Mutating a minibinder against an Imm40 family immunity protein

The target is an Imm40 family immunity protein from Weeksellaceae: MRNNLTYWELLQENGFPMSNINPGSNEFALPIIETLESLKLLDKEKKAILGGDVLVENNGTLIYIYQLLGDEYIYLNWYCDRLKNETYEIYLKRSLSKARKEIENLLKIENQHNKKVYIVLVTEG

The starting design is a minibinder of 65 residues: LKKLTKEEKIENLLSQFRRALYRAGGNTISDATVDFYIRLLKKPAGDEITIKEAKKIVKEMLEEV

Backbone model:
């Protein structure tokens, strides 16, 4: 990963454009490993992670994981809202930590179902 | 899959529906999407919440946007 690469540039170069399945979207989905790597960029840029949506490869495109595997899989999508008295610095670290744990769990899901998993992160800023 | 309490499931679904409303950007969100979230909200509530009550929660969130 280049030393001067930004999170946005990583999405543009490596992401699946979500406009392909949600017309008008400016969001991007990344595979698990690239999403984990992107956390370093988000930390450097001080961009907290409000949550993530989980998708899987299906017939040459992406579909939300609960649409393929069932409603119970919707809870793999996660959220992390800033607490009332939490400083941004504490929130940033907490949100990155939660994201890392959620994304690492998705490696287990990917192996269990033999389906490539993609993630859309919802970020500050 | 992780074990979530009833309250955690409801909070998760409301957060996700809020994001869906934000992504719609003032455009009409589809009836199918609304019905999907209503059905899911009923599941964690069990027998004590009706389809009518779930629809009220979703309607209140639509008005907040």
């Amino acid at each position: 990963m280049r030393n001067n690469l930004t999170y946005w540039e990583l999405l543009q170069e490596n992401g699946f454009p979500m406009s392909n399945i949600n017309p008008g979207s400016n969001e991007f989905a990344l595979p698990i490993i690239e999403t984990l790597e992107s956390l370093k960029l988000l930390d450097k840029e001080k961009k907290a992670i409000l949550g993530g949506d989980v998708l899987v490869e299906n017939n040459g495109t992406l579909i939300y994981i609960y649409q393929l595997l069932g409603d119970e899989y919707i809870y793999l999508n996660w959220y992390c809202d800033r607490l009332k008295n939490e400083t941004y610095e504490i929130y940033l670290k907490r949100s990155l930590s939660k994201a890392r744990k959620e994304i690492e769990n998705l490696l287990k899901i990917e192996n269990q179902h033999n389906k490539k998993v993609y993630i859309v992160l919802v970020t500050e800023g | 899959l992780k074990k979530l309490t009833k309250e955690e499931k409801i909070e998760n679904l409301l957060s996700q529906f809020r994001r869906a409303l934000y992504r719609a950007g003032g455009n009409t969100i589809s009836d199918a999407t609304v019905d999907f979230y209503i059905r899911l909200l009923k599941k964690p509530a069990g027998d004590e919440i009706t389809i009518k009550e779930a629809k009220k929660i979703v309607k209140e969130m639509l008005e907040e946007v």

The site combines a helical stretch of the target, which displays Tyr66, Ile74 and Tyr75 beside acidic Asp71, with a loop from Asn77 to Tyr79 and an acidic patch at Glu27 and Asp53. The binder's first helix runs from target Tyr75 across the loop to that patch, while its second helix lies against target Tyr66, Asp71 and Ile74.

All structures and effects here are computed predictions, not measurements. Each variant is built on, and compared with, the best design so far, called the working design. Mutations are always in the binder.

The first variant puts glutamate in place of Ile51, a third-helix residue with no stable contact to the target. The mutation is predicted to be helpful and enters the working design. Glu51 hydrogen bonds to target Tyr75, which an isoleucine side chain cannot do. Further along the helix, binder Lys55 settles against target Asp71, and Lys59 meets target Tyr66 and forms a salt bridge with Asp71. Meanwhile binder Phe36 leaves target Tyr66 and Ile74. The new hydrogen bond may help the third helix take over this surface from the second.

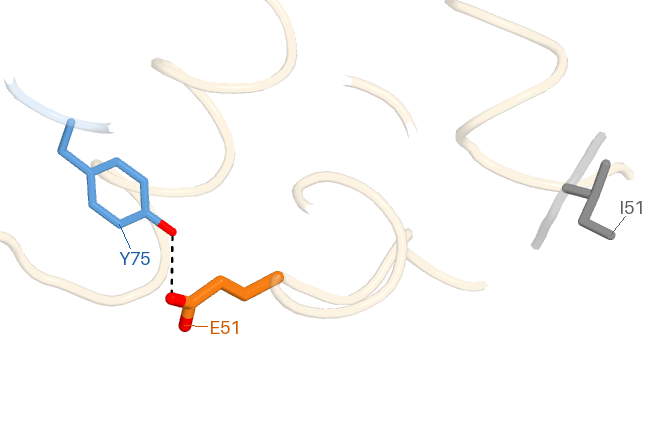
Glutamate (orange) in place of Ile51 (gray), with target Tyr75 (blue) and the old binder laid onto the new pose. Dashes in these pictures mark polar contacts in a single prediction; the text counts only contacts that most of the models share.

The next variant has lysine in place of Arg19 and valine in place of Ile38. Arg19 lies against target Gly51 and Val122, pairs with Asp53 and hydrogen bonds to the backbone of Trp78; binder Ile38 has no lasting contact. Together the mutations are predicted to boost binding, and both are carried forward. Lys19 keeps the arginine's partners and adds a hydrogen bond to the backbone of target Gly52, while Val38 stays off the interface. Binder Tyr22 now reaches target Leu50, and binder Lys55 forms a salt bridge with target Asp71. Lysine's compact charged tip may fit better among the backbone carbonyls, but neither mutation is tested alone.

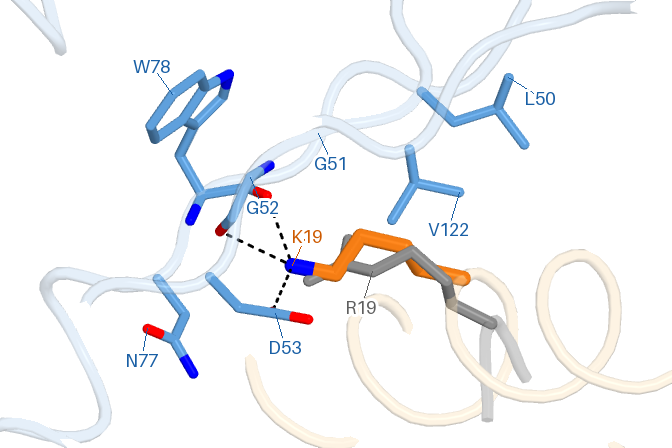
Lysine in place of Arg19, among target residues including Gly51, Gly52, Asp53, Trp78 and Val122.

Now consider glutamate in place of Lys43. This loop residue pairs with target Asp71 in the starting design but has no regular partner in the working design. The predicted effect is strongly negative. Glu43 finds no partner either, and the salt bridge from binder Lys55 to target Asp71 disappears. Charges act at a distance, so a reversal here may make the binder less suited to this acidic region.

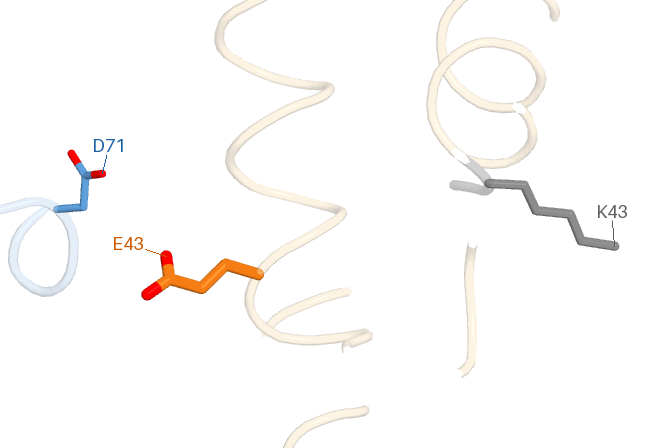
Glutamate in place of Lys43, with target Asp71 and the old binder laid onto the new pose.

Histidine in place of Asn12 alters a first-helix residue that rests against target Tyr75 and Tyr79. This is predicted to be very harmful. His12 keeps both tyrosines and adds a hydrogen bond to the backbone of target Asn77, but the binder shifts, separating its Glu51 from target Tyr75 and its Lys55 from target Asp71. Making room for the ring probably costs more elsewhere than it gains locally.

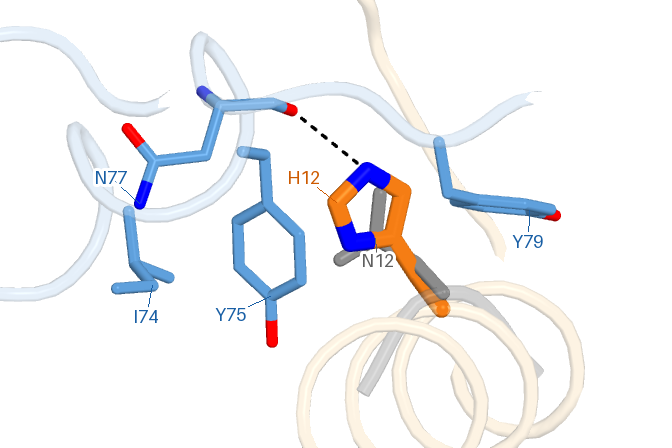
Histidine in place of Asn12, beside target Ile74, Tyr75, Asn77 and Tyr79.

One helical turn further on comes isoleucine in place of Gln16. The glutamine lies against target Asn77 and hydrogen bonds both to it and to the backbone of target Ile74. The variant comes out far behind in the prediction, and the binder can no longer be placed reliably on the target. Isoleucine's side chain cannot make those hydrogen bonds, which suggests that they help fix the helix in position.

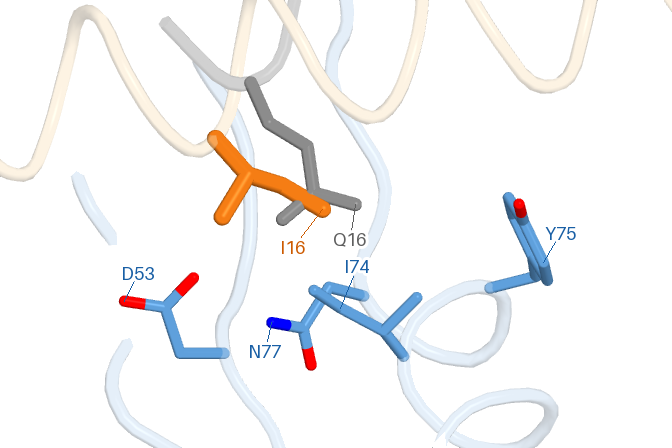
Isoleucine in place of Gln16, with target Asp53, Ile74, Tyr75 and Asn77.

Aspartate in place of Glu48 shortens a loop residue that does not consistently touch the target. The mutation is predicted to be neutral and is not kept. Asp48 also stays free, and with the charge preserved the target presumably sees little difference.

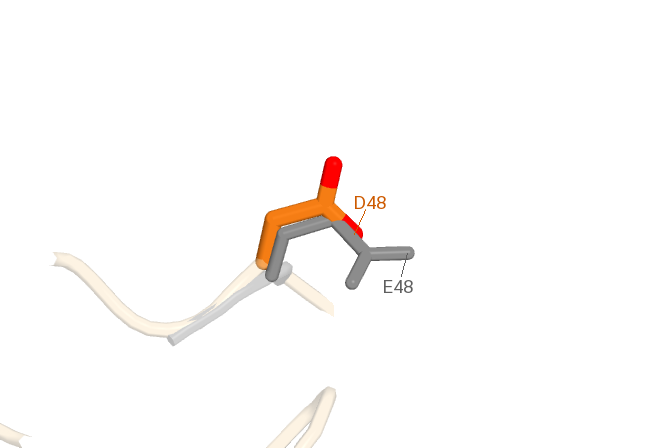
Aspartate in place of Glu48, with no target residue near enough to draw.

Another variant combines isoleucine in place of Gln16 with lysine in place of Tyr22. The glutamine bonds to target Ile74 and Asn77, and the tyrosine leans on target Leu50. The pair is predicted to diminish binding sharply. No dependable arrangement of the complex emerges. Since Ile16 does this alone, little can be learned here about Lys22.

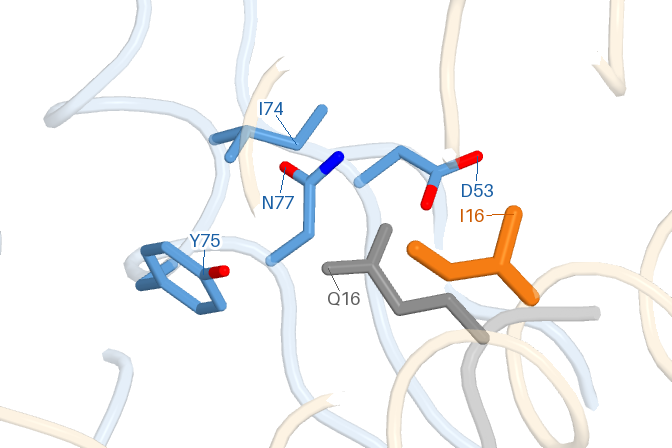
Isoleucine in place of Gln16, shown with target Asp53, Ile74, Tyr75 and Asn77.

In the third helix, isoleucine goes in place of Leu62. The leucine nestles against target Asp53, Tyr64 and Tyr66, while its backbone hydrogen bonds to target Asn22 and Tyr64. The predicted effect is negative. Of these partners, Ile62 retains only Tyr64, and binder Lys55 loses its salt bridge to target Asp71. The two side chains are equal in size, so shape is the likely cause: isoleucine branches nearer the backbone and seems to fill this space less well.

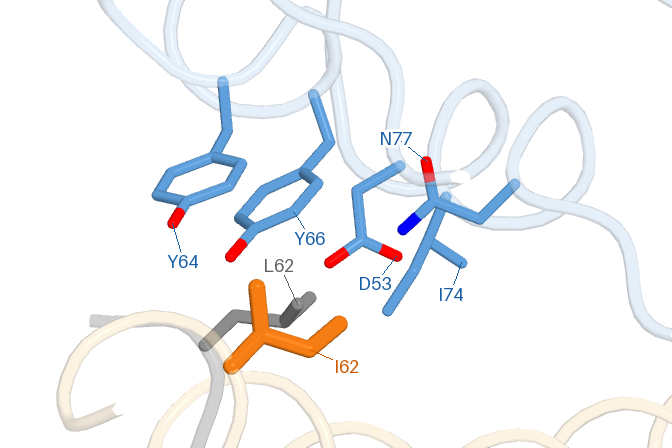
Isoleucine in place of Leu62, near target residues including Asp53, Tyr64 and Tyr66.

Glutamate in place of Lys59 changes the residue that lies along target Tyr66 and pairs with target Asp71. It is predicted to be highly deleterious. Glu59 holds no stable contact, and the salt bridge from binder Lys55 to the same aspartate goes too. Repulsion between the new carboxylate and Asp71 is the simplest explanation.

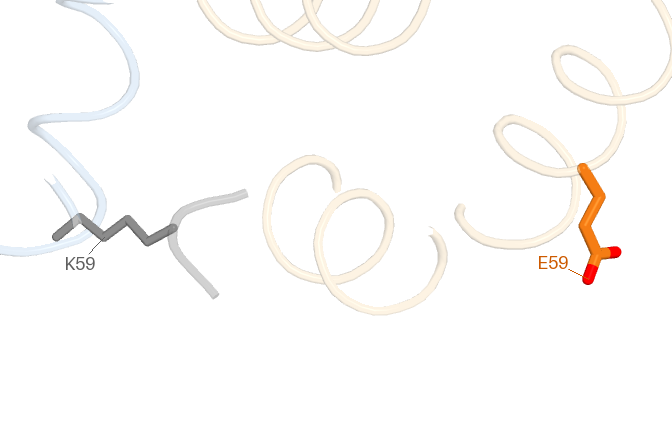
Glutamate in place of Lys59, with the old binder laid onto the new pose and no target residue near enough to draw.

Next, isoleucine in place of Gln16 accompanies glutamate in place of Lys43. Gln16 bonds to target Ile74 and Asn77, whereas Lys43 has no fixed partner. This variant falls far behind the working design in the prediction, and its position on the target is uncertain. Each mutation is unfavorable alone, and neither appears to compensate for the other.

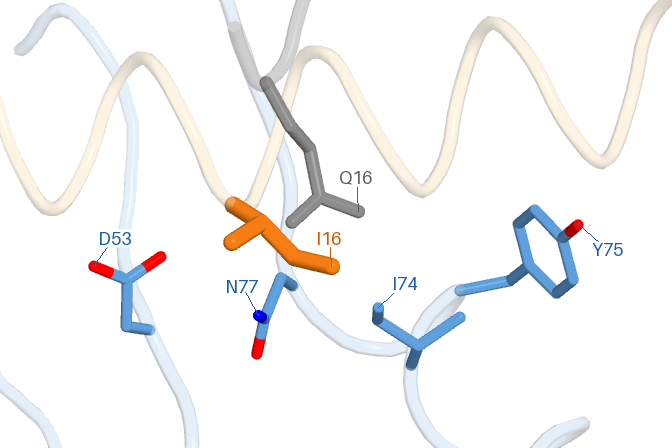
Isoleucine in place of Gln16, laid onto the earlier pose, with target Asp53, Ile74, Tyr75 and Asn77.

Near the binder's C-terminus, lysine in place of Glu64 reverses a charge that only grazes target Asn22 and Pro23. The mutation is predicted to be harmless, but brings no clear gain and is left out. Lys64 just brushes target Asn22, so this position probably lies too far out on the rim for its charge to matter.

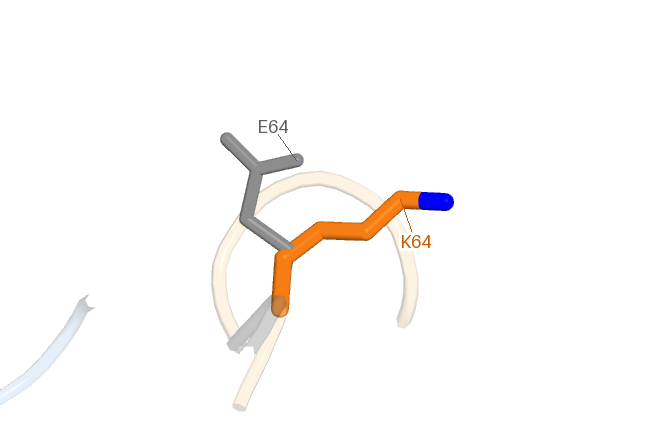
Lysine in place of Glu64, with no target residue within drawing range.

Histidine in place of Asn12 is then paired with glutamate in place of Lys43. Of the original residues, only Asn12 sits steadily on the target, at Tyr75 and Tyr79. The combination is predicted to be strongly harmful. His12 again bonds to the backbone of target Asn77, and Glu43 stays free. The binder moves, and its Glu51 and Lys55 lose target Tyr75 and Asp71, much as with histidine alone.

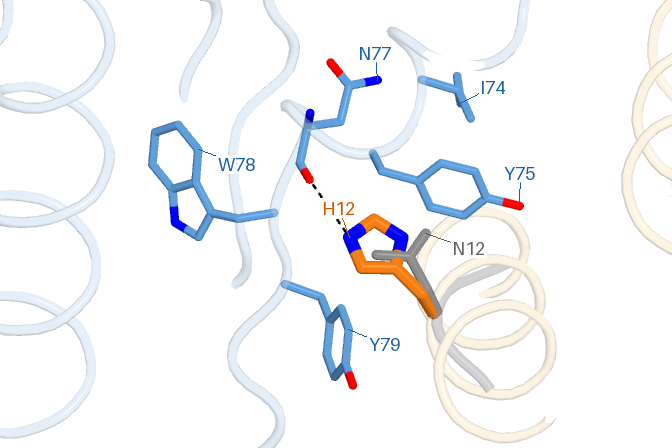
Histidine in place of Asn12, with target Ile74, Tyr75, Asn77, Trp78 and Tyr79.

A further variant has glycine in place of Asn27 and arginine in place of Lys55. Asn27, in a loop, skims target Gly125, while Lys55 lies against target Asp71 in a salt bridge. The predicted effect is large and negative. Neither new residue holds on to the target, and the binder shifts, taking its Glu51 off target Tyr75 and its Lys59 off target Tyr66. Arginine's broader tip may fit poorly, or glycine may loosen the loop; the two possibilities cannot be separated.

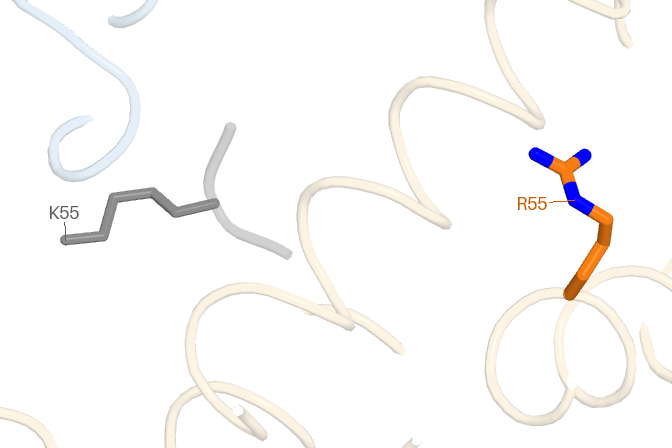
Arginine in place of Lys55, with the old binder laid onto the new pose and no target residue close enough to show.

Lysine in place of Arg23 concerns a first-helix residue that touches target Glu27 and Val122 and forms salt bridges with target Glu27 and Asp53. The variant comes out about level in the prediction, so arginine stays. Lys23 reproduces these contacts, suggesting that the acidic patch accepts either long, positive side chain.

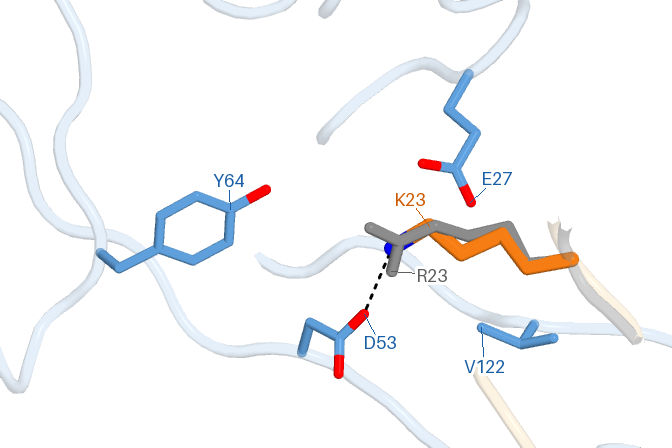
Lysine in place of Arg23, beside target Glu27, Asp53, Tyr64 and Val122.

Histidine in place of Asn12 and isoleucine in place of Gln16 together alter adjacent helical turns, one touching target Tyr75 and Tyr79, the other bonding to target Ile74 and Asn77. They are predicted to diminish binding. The binder docks differently, with its His12 just grazing target Gln67 and its Ile16 against target Tyr66, Gly70, Asp71 and Ile74. The setback is smaller than for either mutation alone, perhaps because the new arrangement gives isoleucine a partly hydrophobic surface.

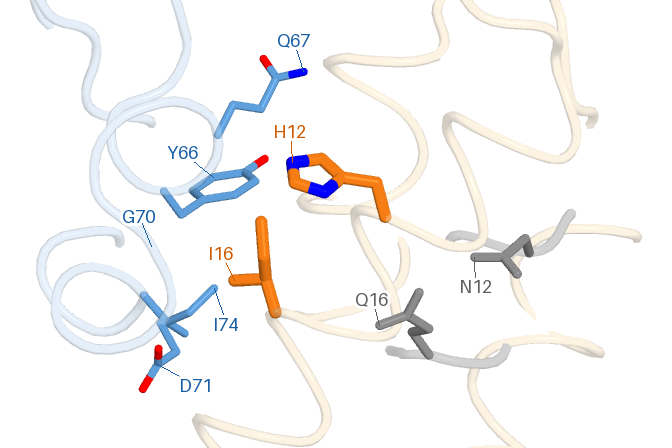
Isoleucine in place of Gln16 and histidine in place of Asn12, with target Tyr66, Gln67, Gly70, Asp71 and Ile74 and the old binder laid onto the new pose.

Now take lysine in place of Tyr22 with proline in place of Thr28. The tyrosine rests on target Leu50, and the threonine is a loop residue without a regular contact. This pair is predicted to be very deleterious. Lys22 still touches Leu50 and gains a salt bridge to target Glu124, while Pro28 remains free. However, the binder shifts, and its Arg23 and Glu51 lose target Val122 and Tyr75. The new bridge may pull the helix aside, or proline may distort the loop.

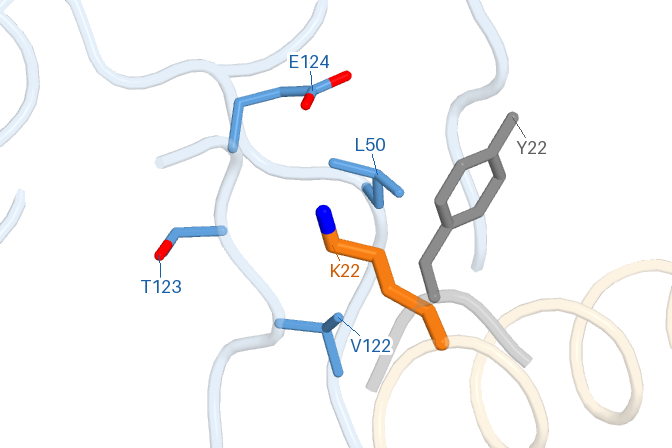
Lysine in place of Tyr22, near target Leu50, Val122, Thr123 and Glu124.

Lysine in place of Tyr22, the neighbor of target Leu50, also appears with glutamate in place of the unpartnered Lys43. The variant comes out far behind in the prediction. Lys22 again meets target Leu50 and Glu124, and in a shifted complex Glu43 lies against target Ile74 and Tyr75. Binder Leu1 leaves target Tyr73 and Leu76, and binder Lys9 leaves target Tyr75. Glu43 alone causes a large predicted loss, so the share due to Lys22 is unknown.

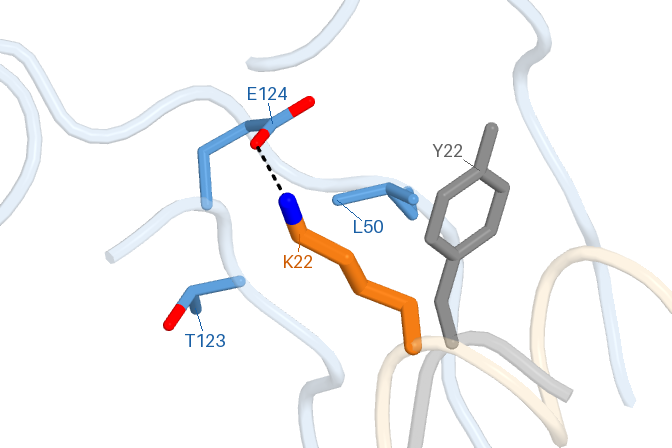
Lysine in place of Tyr22, with target Leu50, Thr123 and Glu124.

Another pairing is histidine in place of Asn12 with glutamate in place of Lys52. Asn12 contacts target Tyr75 and Tyr79, while Lys52, in the third helix, has no lasting partner. The predicted effect is strongly negative. His12 adds its bond to the backbone of target Asn77, and Glu52 stays free. As the binder shifts, its Phe36 and Arg39 return to the target, while its Glu51 and Lys55 lose contacts. This resembles histidine alone, so Glu52 need not be responsible.

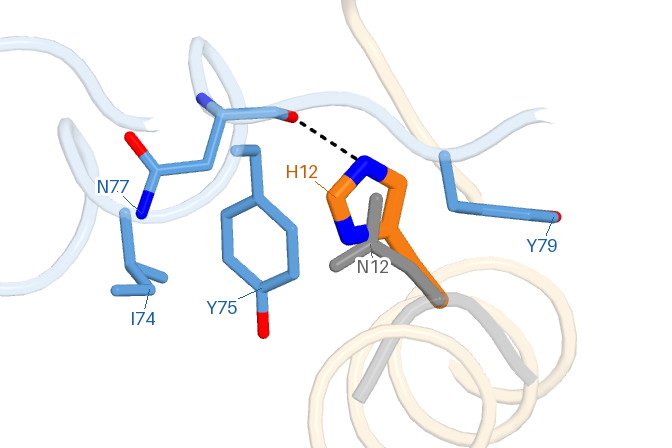
Histidine in place of Asn12, among target Ile74, Tyr75, Asn77 and Tyr79.

The best design overall carries glutamate in place of Ile51, lysine in place of Arg19 and valine in place of Ile38. It comes out far ahead of the starting design in the prediction, and its interface is modelled with confidence.

Its sequence is: LKKLTKEEKIENLLSQFRKALYRAGGNTISDATVDFYVRLLKKPAGDEITEKEAKKIVKEMLEEV

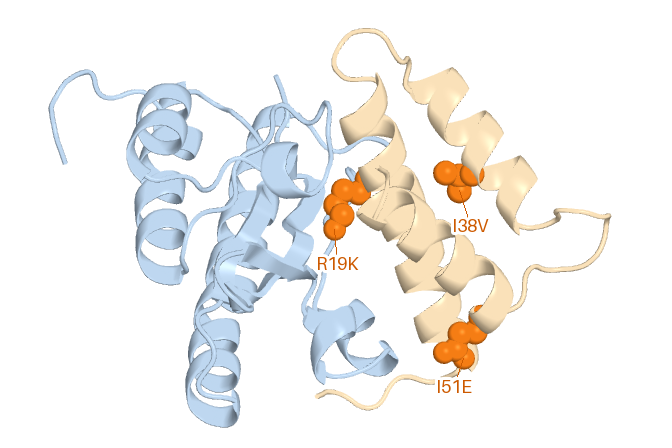
The whole final complex, with the target pale blue, the binder pale orange and side chains that differ from the start as orange spheres.

The predictions favor a binder that engages this target through its first and third helices. In the first, they favor glutamine at 16 to hydrogen bond with target Ile74 and Asn77, compact asparagine at 12, and positive side chains at 19 and 23 facing target Asp53 and Glu27. The best design has lysine at 19, and either lysine or arginine serves at 23. Binder Leu1, Leu4 and Leu13 cover the surface around target Tyr75, and binder Tyr22 covers target Leu50, though none is tested alone.

In the third helix, the predictions favor glutamate at 51 to hydrogen bond with target Tyr75, lysines at 55 and 59 beside target Asp71, and leucine at 62 against target Tyr64 and Tyr66. Binder positions 48 and 64 tolerate the mutations tried. The predictions weigh against glutamate at 43 or 59, isoleucine at 16 or 62, and histidine at 12. More generally, they disfavor variants that gain a local bond while shifting the binder away from its third-helix contacts with target Tyr75 and Asp71.